The target is UPF0102 protein U2P91_02715, from Eubacteriales, and the binder is a nanobody.

Target sequence: MKTHNLKKGKAGEALAVTFLENINHRICQMNYKKPSGEIDLITQDGDTLVFVEVKYRKNLDYGYPREAVNRAKQKRIAKTALWYLKEKQLDDVSVRFDVIEIYYGLDGEQVINHFENAFSF
Starting binder sequence: QVQLVESGGGLVQPGGSLRLSCAASGFTLDDYLMSWVRQAPGEGFEWVSSIFDDDPFHDGDSAKGRFTTSRDDAKNTLYLQMSNLQPEDTGVYYCATRPIGSPRREPPSWGQGTQVTVSS

Predicted starting complex, target first:
């Protein structure tokens, strides 16, 4: 067990991986980092390469989930995705940006929300 | 409506330089992956250089190190600085948008082009 932030990030990513695999995504890479930013998960959904942002929230008590990935973060993710495509020499592939939101309800039940195509450029 | 108008082409000797401009209207450049595309006579289109936000990305090898894409957001204008031009760089140069994050890639929007001719 490393730091508190790393533990929470790994737990959220592990849950997201399980969820995505259960709906037939193939995991291509985790924690892809470039100076432009970081992408939590990169998956394949059929013919579509999916760049996934995982948001982990503690509970619903803090108002309704505030899930918006702001435009600046969206740009960093898109820049990083472009570097991934170039690095892997992936020409003319369909791409999508998804968000997975994970939180625990009042009774401790795990909730996973998957927002397909959450943003684009 | 989206419009892209290229300018700055012309006749130049080998080894020379040109700066192409692309004036955009109907949208702001900073939210798009903007690209330069060229077509030599009788050839297909070749992606030359791209820029997203403030990061340039190189699309092909033929112009490596000689061409630089930049953007002036105040003028809503894209630039291609070309140096050490060679006869094989002759062609019509277009600026274009490239969408990102669509399950199906939309066709790019592009302008009418500007002719670059490098005499041998």
């Amino acid at each position: 067990m490393k730091t508190h932030n790393l533990k929470k990030g790994k737990a959220g990513e592990a849950l997201a991986v399980t969820f995505l695999e259960n709906i037939n995504h193939r995991i291509c890479q985790m924690n892809y980092k470039k100076p432009s930013g970081e992408i939590d998960l990169i998956t394949q959904d059929g013919d579509t390469l999916v760049f996934v942002e995982v948001k982990y929230r503690k509970n619903l008590d803090y108002g309704y989930p505030r899930e918006a990935v702001n435009r600046a973060k969206q740009k960093r993710i898109a820049k990083t995705a472009l570097w991934y495509l170039k690095e892997k020499q992936l020409d003319d592939v369909s791409v999508r940006f998804d968000v997975i939101e994970i939180y625990y309800g009042l009774d401790g039940e795990q909730v996973i929300n998957h927002f397909e195509n959450a943003f684009s450029f | 409506q989206v419009q892209l108008v290229e300018s700055g082409g012309g006749l130049v000797q080998p080894g020379g330089s040109l700066r192409l401009s692309c004036a955009a209207s109907g949208f702001t450049l900073d939210d798009y992956l903007m690209s330069w595309v060229r077509q030599a006579p009788g050839e297909g289109f070749e992606w030359v250089s791209s820029i997203f936000d403030d990061d340039p990305f190189h699309d092909g090898d033929s112009a490596k190190g000689r061409f630089t894409t930049s953007r002036d957001d105040a003028k809503n204008t894209l630039y291609l600085q070309m140096s050490n031009l060679q006869p094989e760089d002759t062609g019509v140069y277009y600026c274009a948008t490239r969408p990102i994050g669509s399950p199906r890639r939309e066709p790019p929007s592009w302008g009418q082009g500007t002719q670059v001719t490098v005499s041998s």

Every structure and every outcome here is computed, not measured: "better" or "worse" means that a structure prediction model rates the variant's interface with the target higher or lower, and whether any of these designs really binds is unknown.

Q: P103 sits in CDR3 of the binder. Its backbone H-bonds to the target's S94, and its ring rests against the target's N117. Tell me whether P103G leaves the binder binding the target better or worse than the starting design.

A: Neither; predicted binding looks about equal, so the starting design remains the best design so far. G103 has only slight contact with the target's N117 and S120, while the neighboring S102 picks up an H-bond to N117. That gain may offset what the proline gave up.

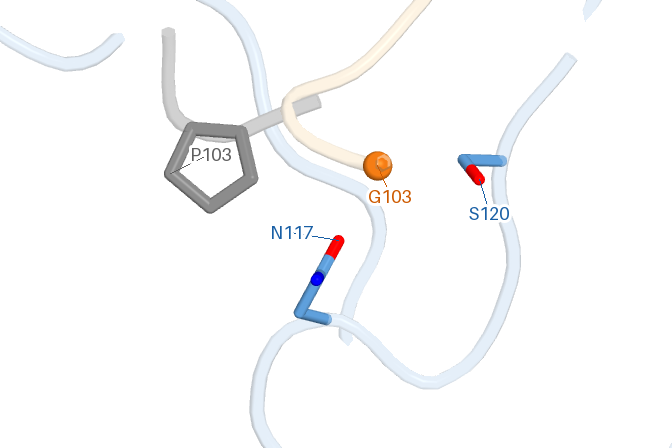
Close-up of P103G, with the old side chain in gray, the new one in orange and the target's N117 and S120 in blue; the old binder is laid onto the new pose. In every panel, a dashed line is a polar contact in that particular model; the discussion ignores those that don't recur across predictions.

Q: D55 is in CDR2, where it packs against the target's K79 and forms a salt bridge with it. Consider D55E, made on the starting design. Does it raise, lower, or preserve binding to the target?

A: It raises it, by prediction, and D55E is carried forward in the best design so far. E55 now H-bonds to the target's W83 and packs against it, in place of the salt bridge with K79. Glutamate keeps the negative charge but is one carbon longer, which probably lets it reach W83.

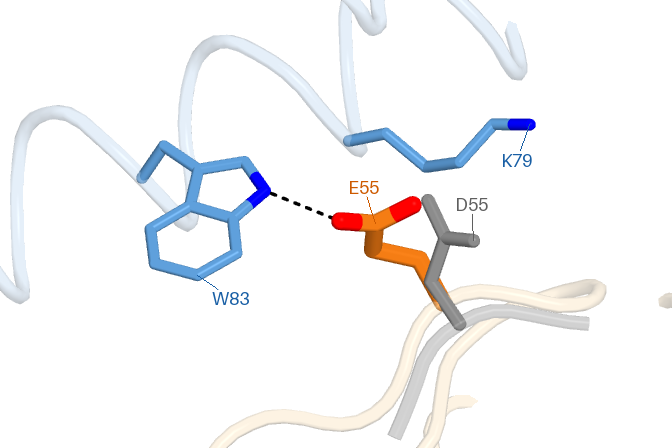
Close-up of D55E, with the target's K79 and W83.

Q: F52, also in CDR2, lies among the target's K75, A78, K79, L82 and F121, touching all five. What happens to binding of the target when the best design so far carries F52L?

A: Binding probably deteriorates, and by a large margin; the best design so far keeps F52. The model no longer settles on a trustworthy placement for the binder, so no new contacts can be read. Leucine is greasy too, but it is smaller and has no aromatic ring, so it likely fills this broad patch less well.

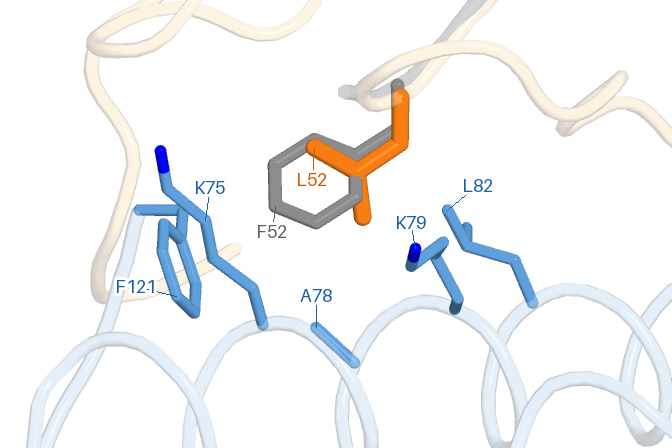
Close-up of F52L, laid onto the earlier design's pose, with the target's K75, A78, K79, L82 and F121.

Q: Two CDR3 neighbors change together in this trial: S102G and P103G. Before the change, S102 pairs backbone to backbone with the target's V95, while P103 packs on N117 and its backbone H-bonds to S120. Is this pair of mutations something I'd regret ordering, binding-wise?

A: No, it improves predicted binding, and both glycines join D55E in the best design so far. G102's backbone now H-bonds to the target's N117, and G103's backbone H-bonds to both S94 and V95. Glycine is small and flexible, which may help the loop lie close to the target. The credit can't be divided: P103G alone was about level in the starting design, and S102G has not been tried alone.

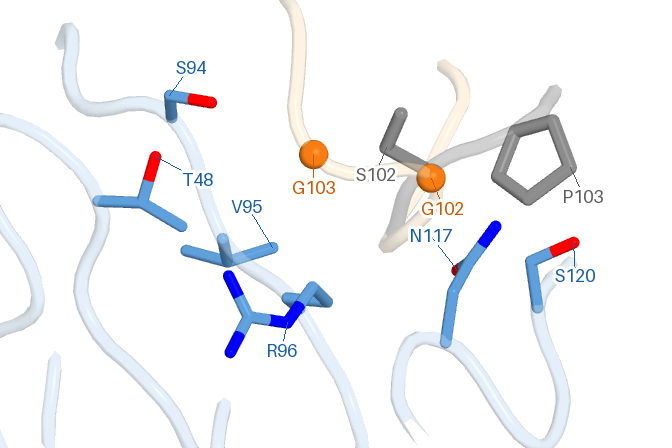
Close-up of S102G with P103G, with the target's T48, S94, V95, R96, N117 and S120.

Q: P56 is a CDR2 residue with no steady contact with the target. Tell me whether P56V leaves the binder binding the target better or worse than the best design so far.

A: Better, according to the model, so P56V is carried forward too. The contacts don't account for it: V56 only grazes the target's W83, and elsewhere the binder's I100 loses its packing on L82. An effect on the shape of the CDR2 loop is possible, but nothing here shows it.

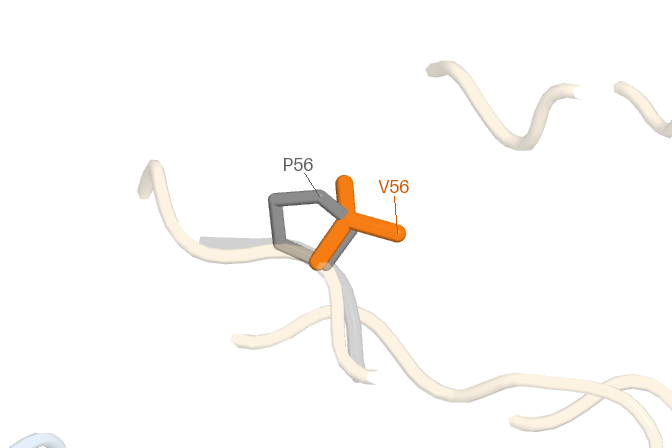
Close-up of P56V, where no target residue is close enough to be drawn.

Q: I100, in CDR3, packs on the target's F97 and F121 and pairs backbone to backbone with F121. Consider I100V. Does it raise, lower, or preserve binding to the target?

A: It preserves it, as far as the model can tell, and the best design so far keeps I100. V100 makes the same contacts with F97 and F121. Valine is one carbon smaller but just as greasy and similarly branched, so it is a plausible stand-in.

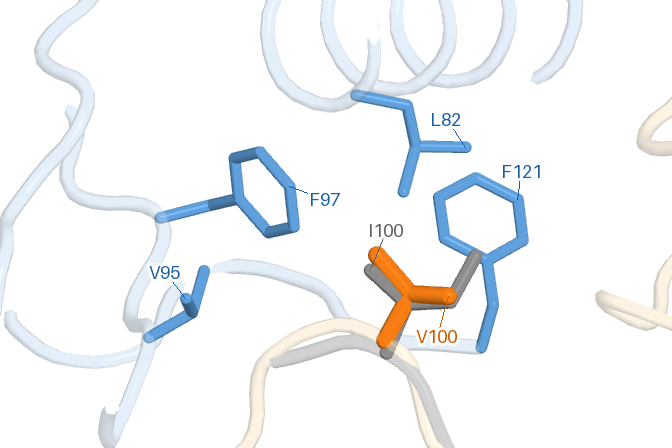
Close-up of I100V, with the target's L82, V95, F97 and F121.

Q: L33 is a CDR1 residue that packs on the target's L82. What happens to binding of the target when the binder carries L33Y?

A: Binding probably deteriorates, so L33 stays in the best design so far. Y33 still packs on L82, and I100 regains its own packing there, but CDR3 pays: G103 loses its backbone H-bonds to S94 and V95, and R104 loses its backbone H-bond to S94. Tyrosine is bulkier than leucine and may push the binder slightly out of place.

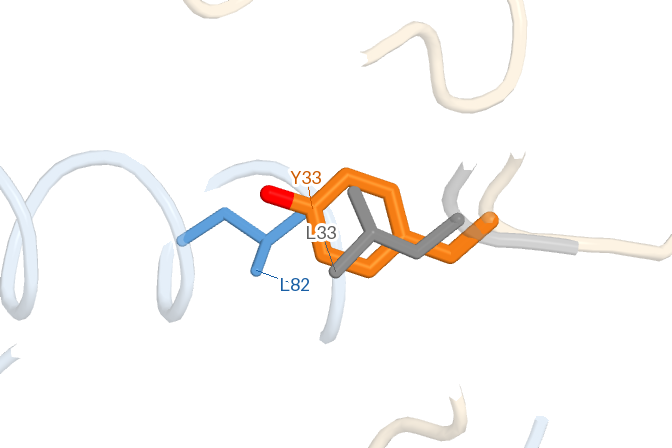
Close-up of L33Y, with the target's L82.

Q: G103, one of the two glycines brought into CDR3, touches the target only through its backbone, which H-bonds to S94 and V95. Is G103M something I'd regret ordering, binding-wise?

A: Probably; predicted binding gets worse, and G103 is kept. M103 has no steady contact with the target, and the next residue, R104, loses its backbone H-bond to S94. I100 does pack on L82 again, but that doesn't make up the difference. Methionine's long side chain likely gets in the way where the backbone needs to come close.

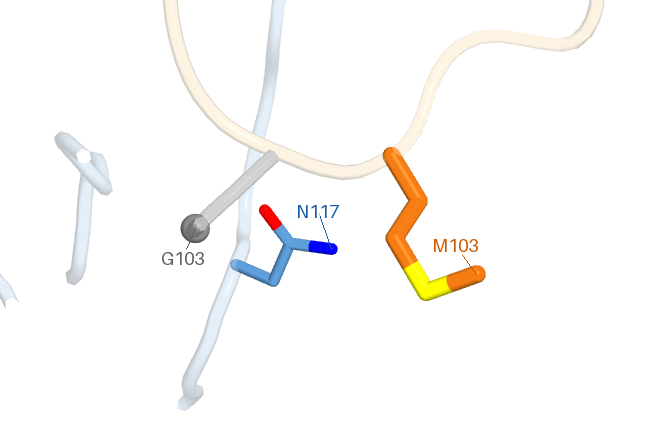
Close-up of G103M, with the old binder laid onto the new pose and the target's N117.

Q: F57, in CDR2, packs on the target's L82 and W83. Tell me whether F57N leaves the binder binding the target better or worse than the best design so far.

A: Worse, and by a wide margin in the prediction, so F57 stays. The model can't place this variant with any confidence, which leaves no new contacts to describe. Asparagine is smaller, polar and not aromatic, a poor match for a leucine and a tryptophan.

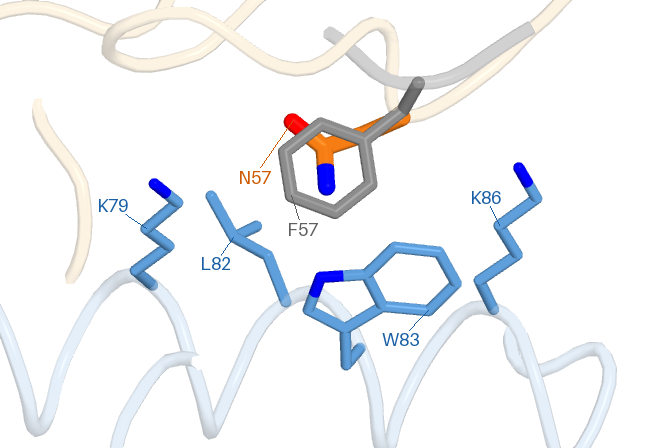
Close-up of F57N, with the target's K79, L82, W83 and K86.

Q: Y32 lies in CDR1 and has no steady contact with the target. Consider Y32A. Does it raise, lower, or preserve binding to the target?

A: It raises it, by prediction, and Y32A joins the best design so far. A32 doesn't touch the target either. The one recorded change is at a distance, where the binder's R105 now packs on the target's V93. Whether that explains the gain is unclear; removing a bulky ring may simply let the loops settle differently.

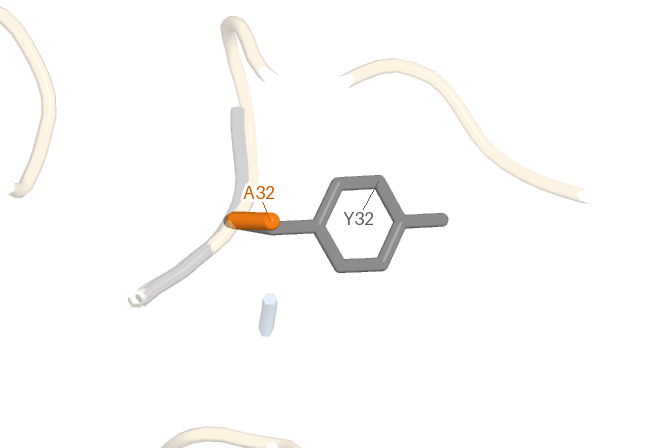
Close-up of Y32A, where no target residue is close enough to be drawn.

Q: G102, in CDR3, meets the target through its backbone, which at this stage H-bonds to both V95 and N117. What happens to binding of the target when the binder carries G102D?

A: Binding probably deteriorates badly, and G102 is kept. The binder shifts on the target: D102 H-bonds to Q74 instead, R98 gives up its salt bridge with D92, and W47 no longer packs on K86. L33 and R98 now lean on F121, without rescuing the prediction. Aspartate's negative charge is a likely reason that this spot rejects it.

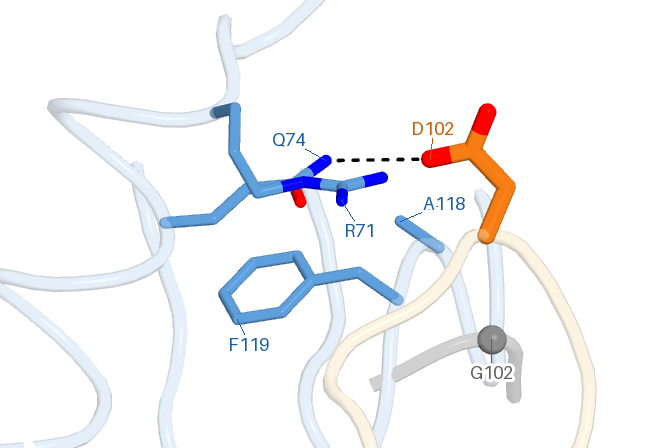
Close-up of G102D, with the old binder laid onto the new pose and the target's R71, Q74, A118 and F119.

Q: I100V returns, this time on a design that also carries Y32A. I100 still packs on the target's F97 and F121 and pairs with F121 through its backbone. Is I100V something I'd regret ordering, binding-wise?

A: Not really; predicted binding is unchanged, and the best design so far keeps I100. V100 holds the same contacts, although R105 loses its packing on V93. Valine's similar shape and greasiness again seem sufficient, and the R105 contact seems to matter little here.

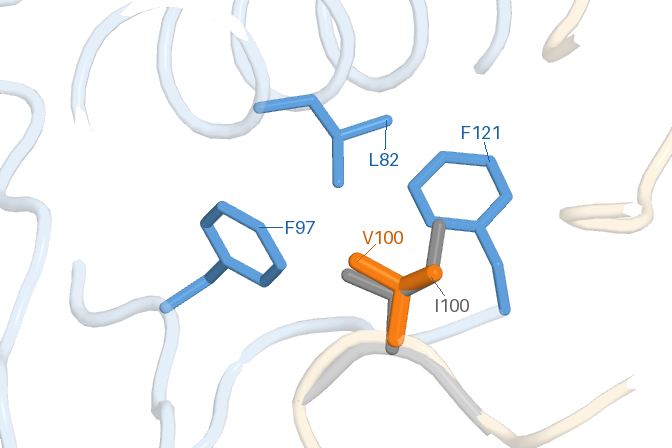
Close-up of I100V in the later design, with the target's L82, F97 and F121.

Q: P99 sits near the start of CDR3 and only just reaches the target's F121. Tell me whether P99L leaves the binder binding the target better or worse than the best design so far.

A: Worse, the model suggests, so P99 stays. L99 does pack more fully on F121, yet G103 and R104 both lose their backbone H-bonds to S94, and R105 leaves V93. Leucine is larger and more flexible than proline, so the local gain may come at the cost of the rest of the loop.

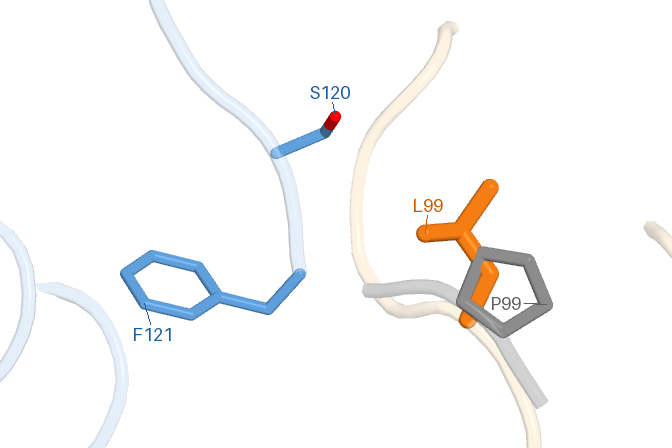
Close-up of P99L, with the target's S120 and F121.

Q: E55, the CDR2 residue brought in by D55E, now packs on the target's K79 and W83 and H-bonds to W83. Consider E55H. Does it raise, lower, or preserve binding to the target?

A: It lowers it, and the predicted drop is large; E55 is kept. No reliable placement emerges, so any new contacts are unknown. Histidine lacks glutamate's negative charge, which probably matters beside a lysine.

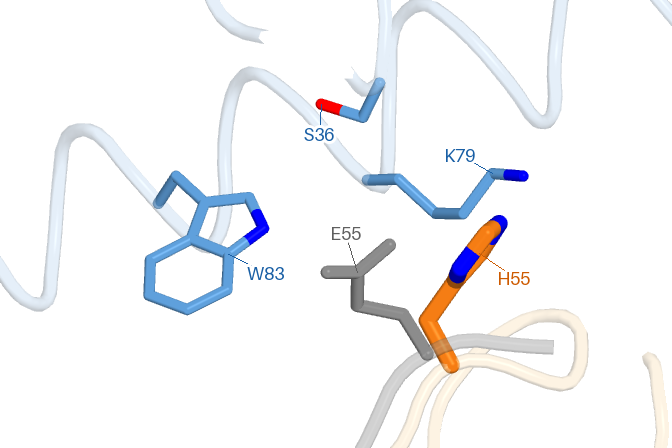
Close-up of E55H, laid onto the earlier design's pose, with the target's S36, K79 and W83.

Q: R104 is a CDR3 residue whose backbone H-bonds to the target's S94. What happens to binding of the target when the binder carries R104H?

A: Binding probably stays level, and the best design so far keeps R104. H104 makes the same backbone H-bond to S94. Since the recorded contact belongs to the backbone, the identity of the side chain likely counts for little.

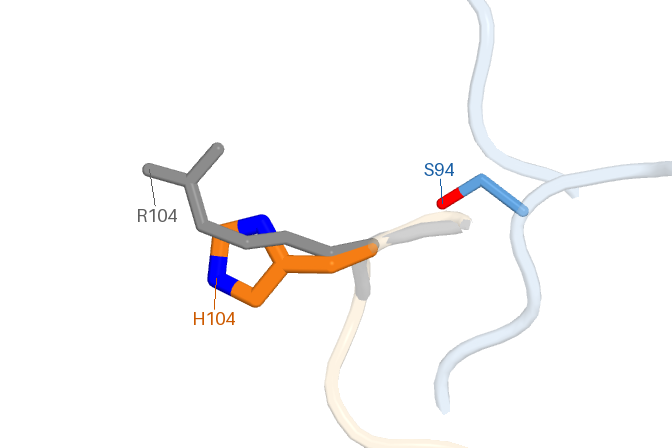
Close-up of R104H, with the target's S94.

Q: I100 still packs on the target's F97 and F121, with its backbone paired to F121. Is I100L something I'd regret ordering, binding-wise?

A: Probably; predicted binding gets far worse, and I100 stays. The binder shifts: L100 moves onto R71, Q74, K75 and F121, F97 is abandoned, F52 leaves F121, and the R98 salt bridge with D92 breaks. Leucine has the same size and greasiness as isoleucine, so the different branching of its side chain is the likelier cause.

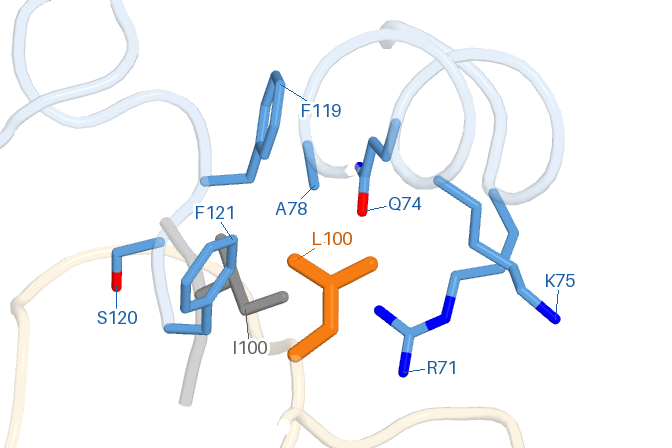
Close-up of I100L, with the old binder laid onto the new pose and the target's R71, Q74, K75, A78, F119, S120 and F121.

Q: G102 still H-bonds through its backbone to the target's V95 and N117. Tell me whether G102Y leaves the binder binding the target better or worse than the best design so far.

A: Neither; predicted binding looks about equal, and G102 is kept. Y102 holds the backbone pairing with V95 and swaps the N117 contact for an H-bond to S120 and packing against it. A large uncharged side chain is apparently tolerated here, which fits the idea that charge was the trouble with aspartate.

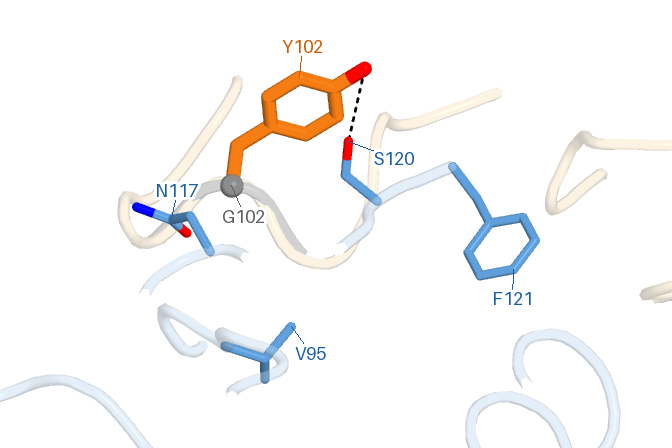
Close-up of G102Y, with the target's V95, N117, S120 and F121.

Q: Which design is the best overall?

A: The one carrying D55E, S102G, P103G, P56V and Y32A. Its interface is predicted with confidence, and it is rated far better than the starting design.

Final binder sequence: QVQLVESGGGLVQPGGSLRLSCAASGFTLDDALMSWVRQAPGEGFEWVSSIFDDEVFHDGDSAKGRFTTSRDDAKNTLYLQMSNLQPEDTGVYYCATRPIGGGRREPPSWGQGTQVTVSS

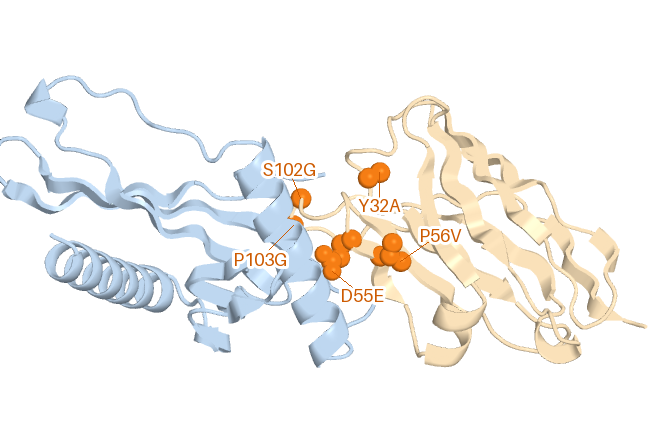
The whole final complex, with the target in pale blue, the binder in pale orange and the side chains that differ from the start as orange spheres.

Q: So what does this target want from a binder?

A: The predictions favor large aromatic side chains in CDR2: F52 over K75, A78, K79, L82 and F121, and F57 over L82 and W83. Leucine at the first and asparagine at the second both fare far worse. Between them, position 55 favors a negative charge with enough length to reach W83, so glutamate beats aspartate, and histidine is one to avoid. Position 33 favors leucine over tyrosine against L82.

In CDR3, position 100 favors isoleucine or valine against F97 and F121, but not leucine. Positions 102 to 104 work largely through their backbones, along S94, V95 and N117. Position 102 accepts glycine or tyrosine but not aspartate; position 103 favors glycine over methionine, though glycine's edge over the original proline is unproven. At 104, arginine and histidine look interchangeable, and P99 is best left alone. P56V and Y32A also help in the predictions, for reasons the contacts don't settle.

The binder's D30, D31, D53 and D54 face the target's basic R71, K75 and K79. Negative charge suits that patch, but none of the four was varied, so their importance remains an inference.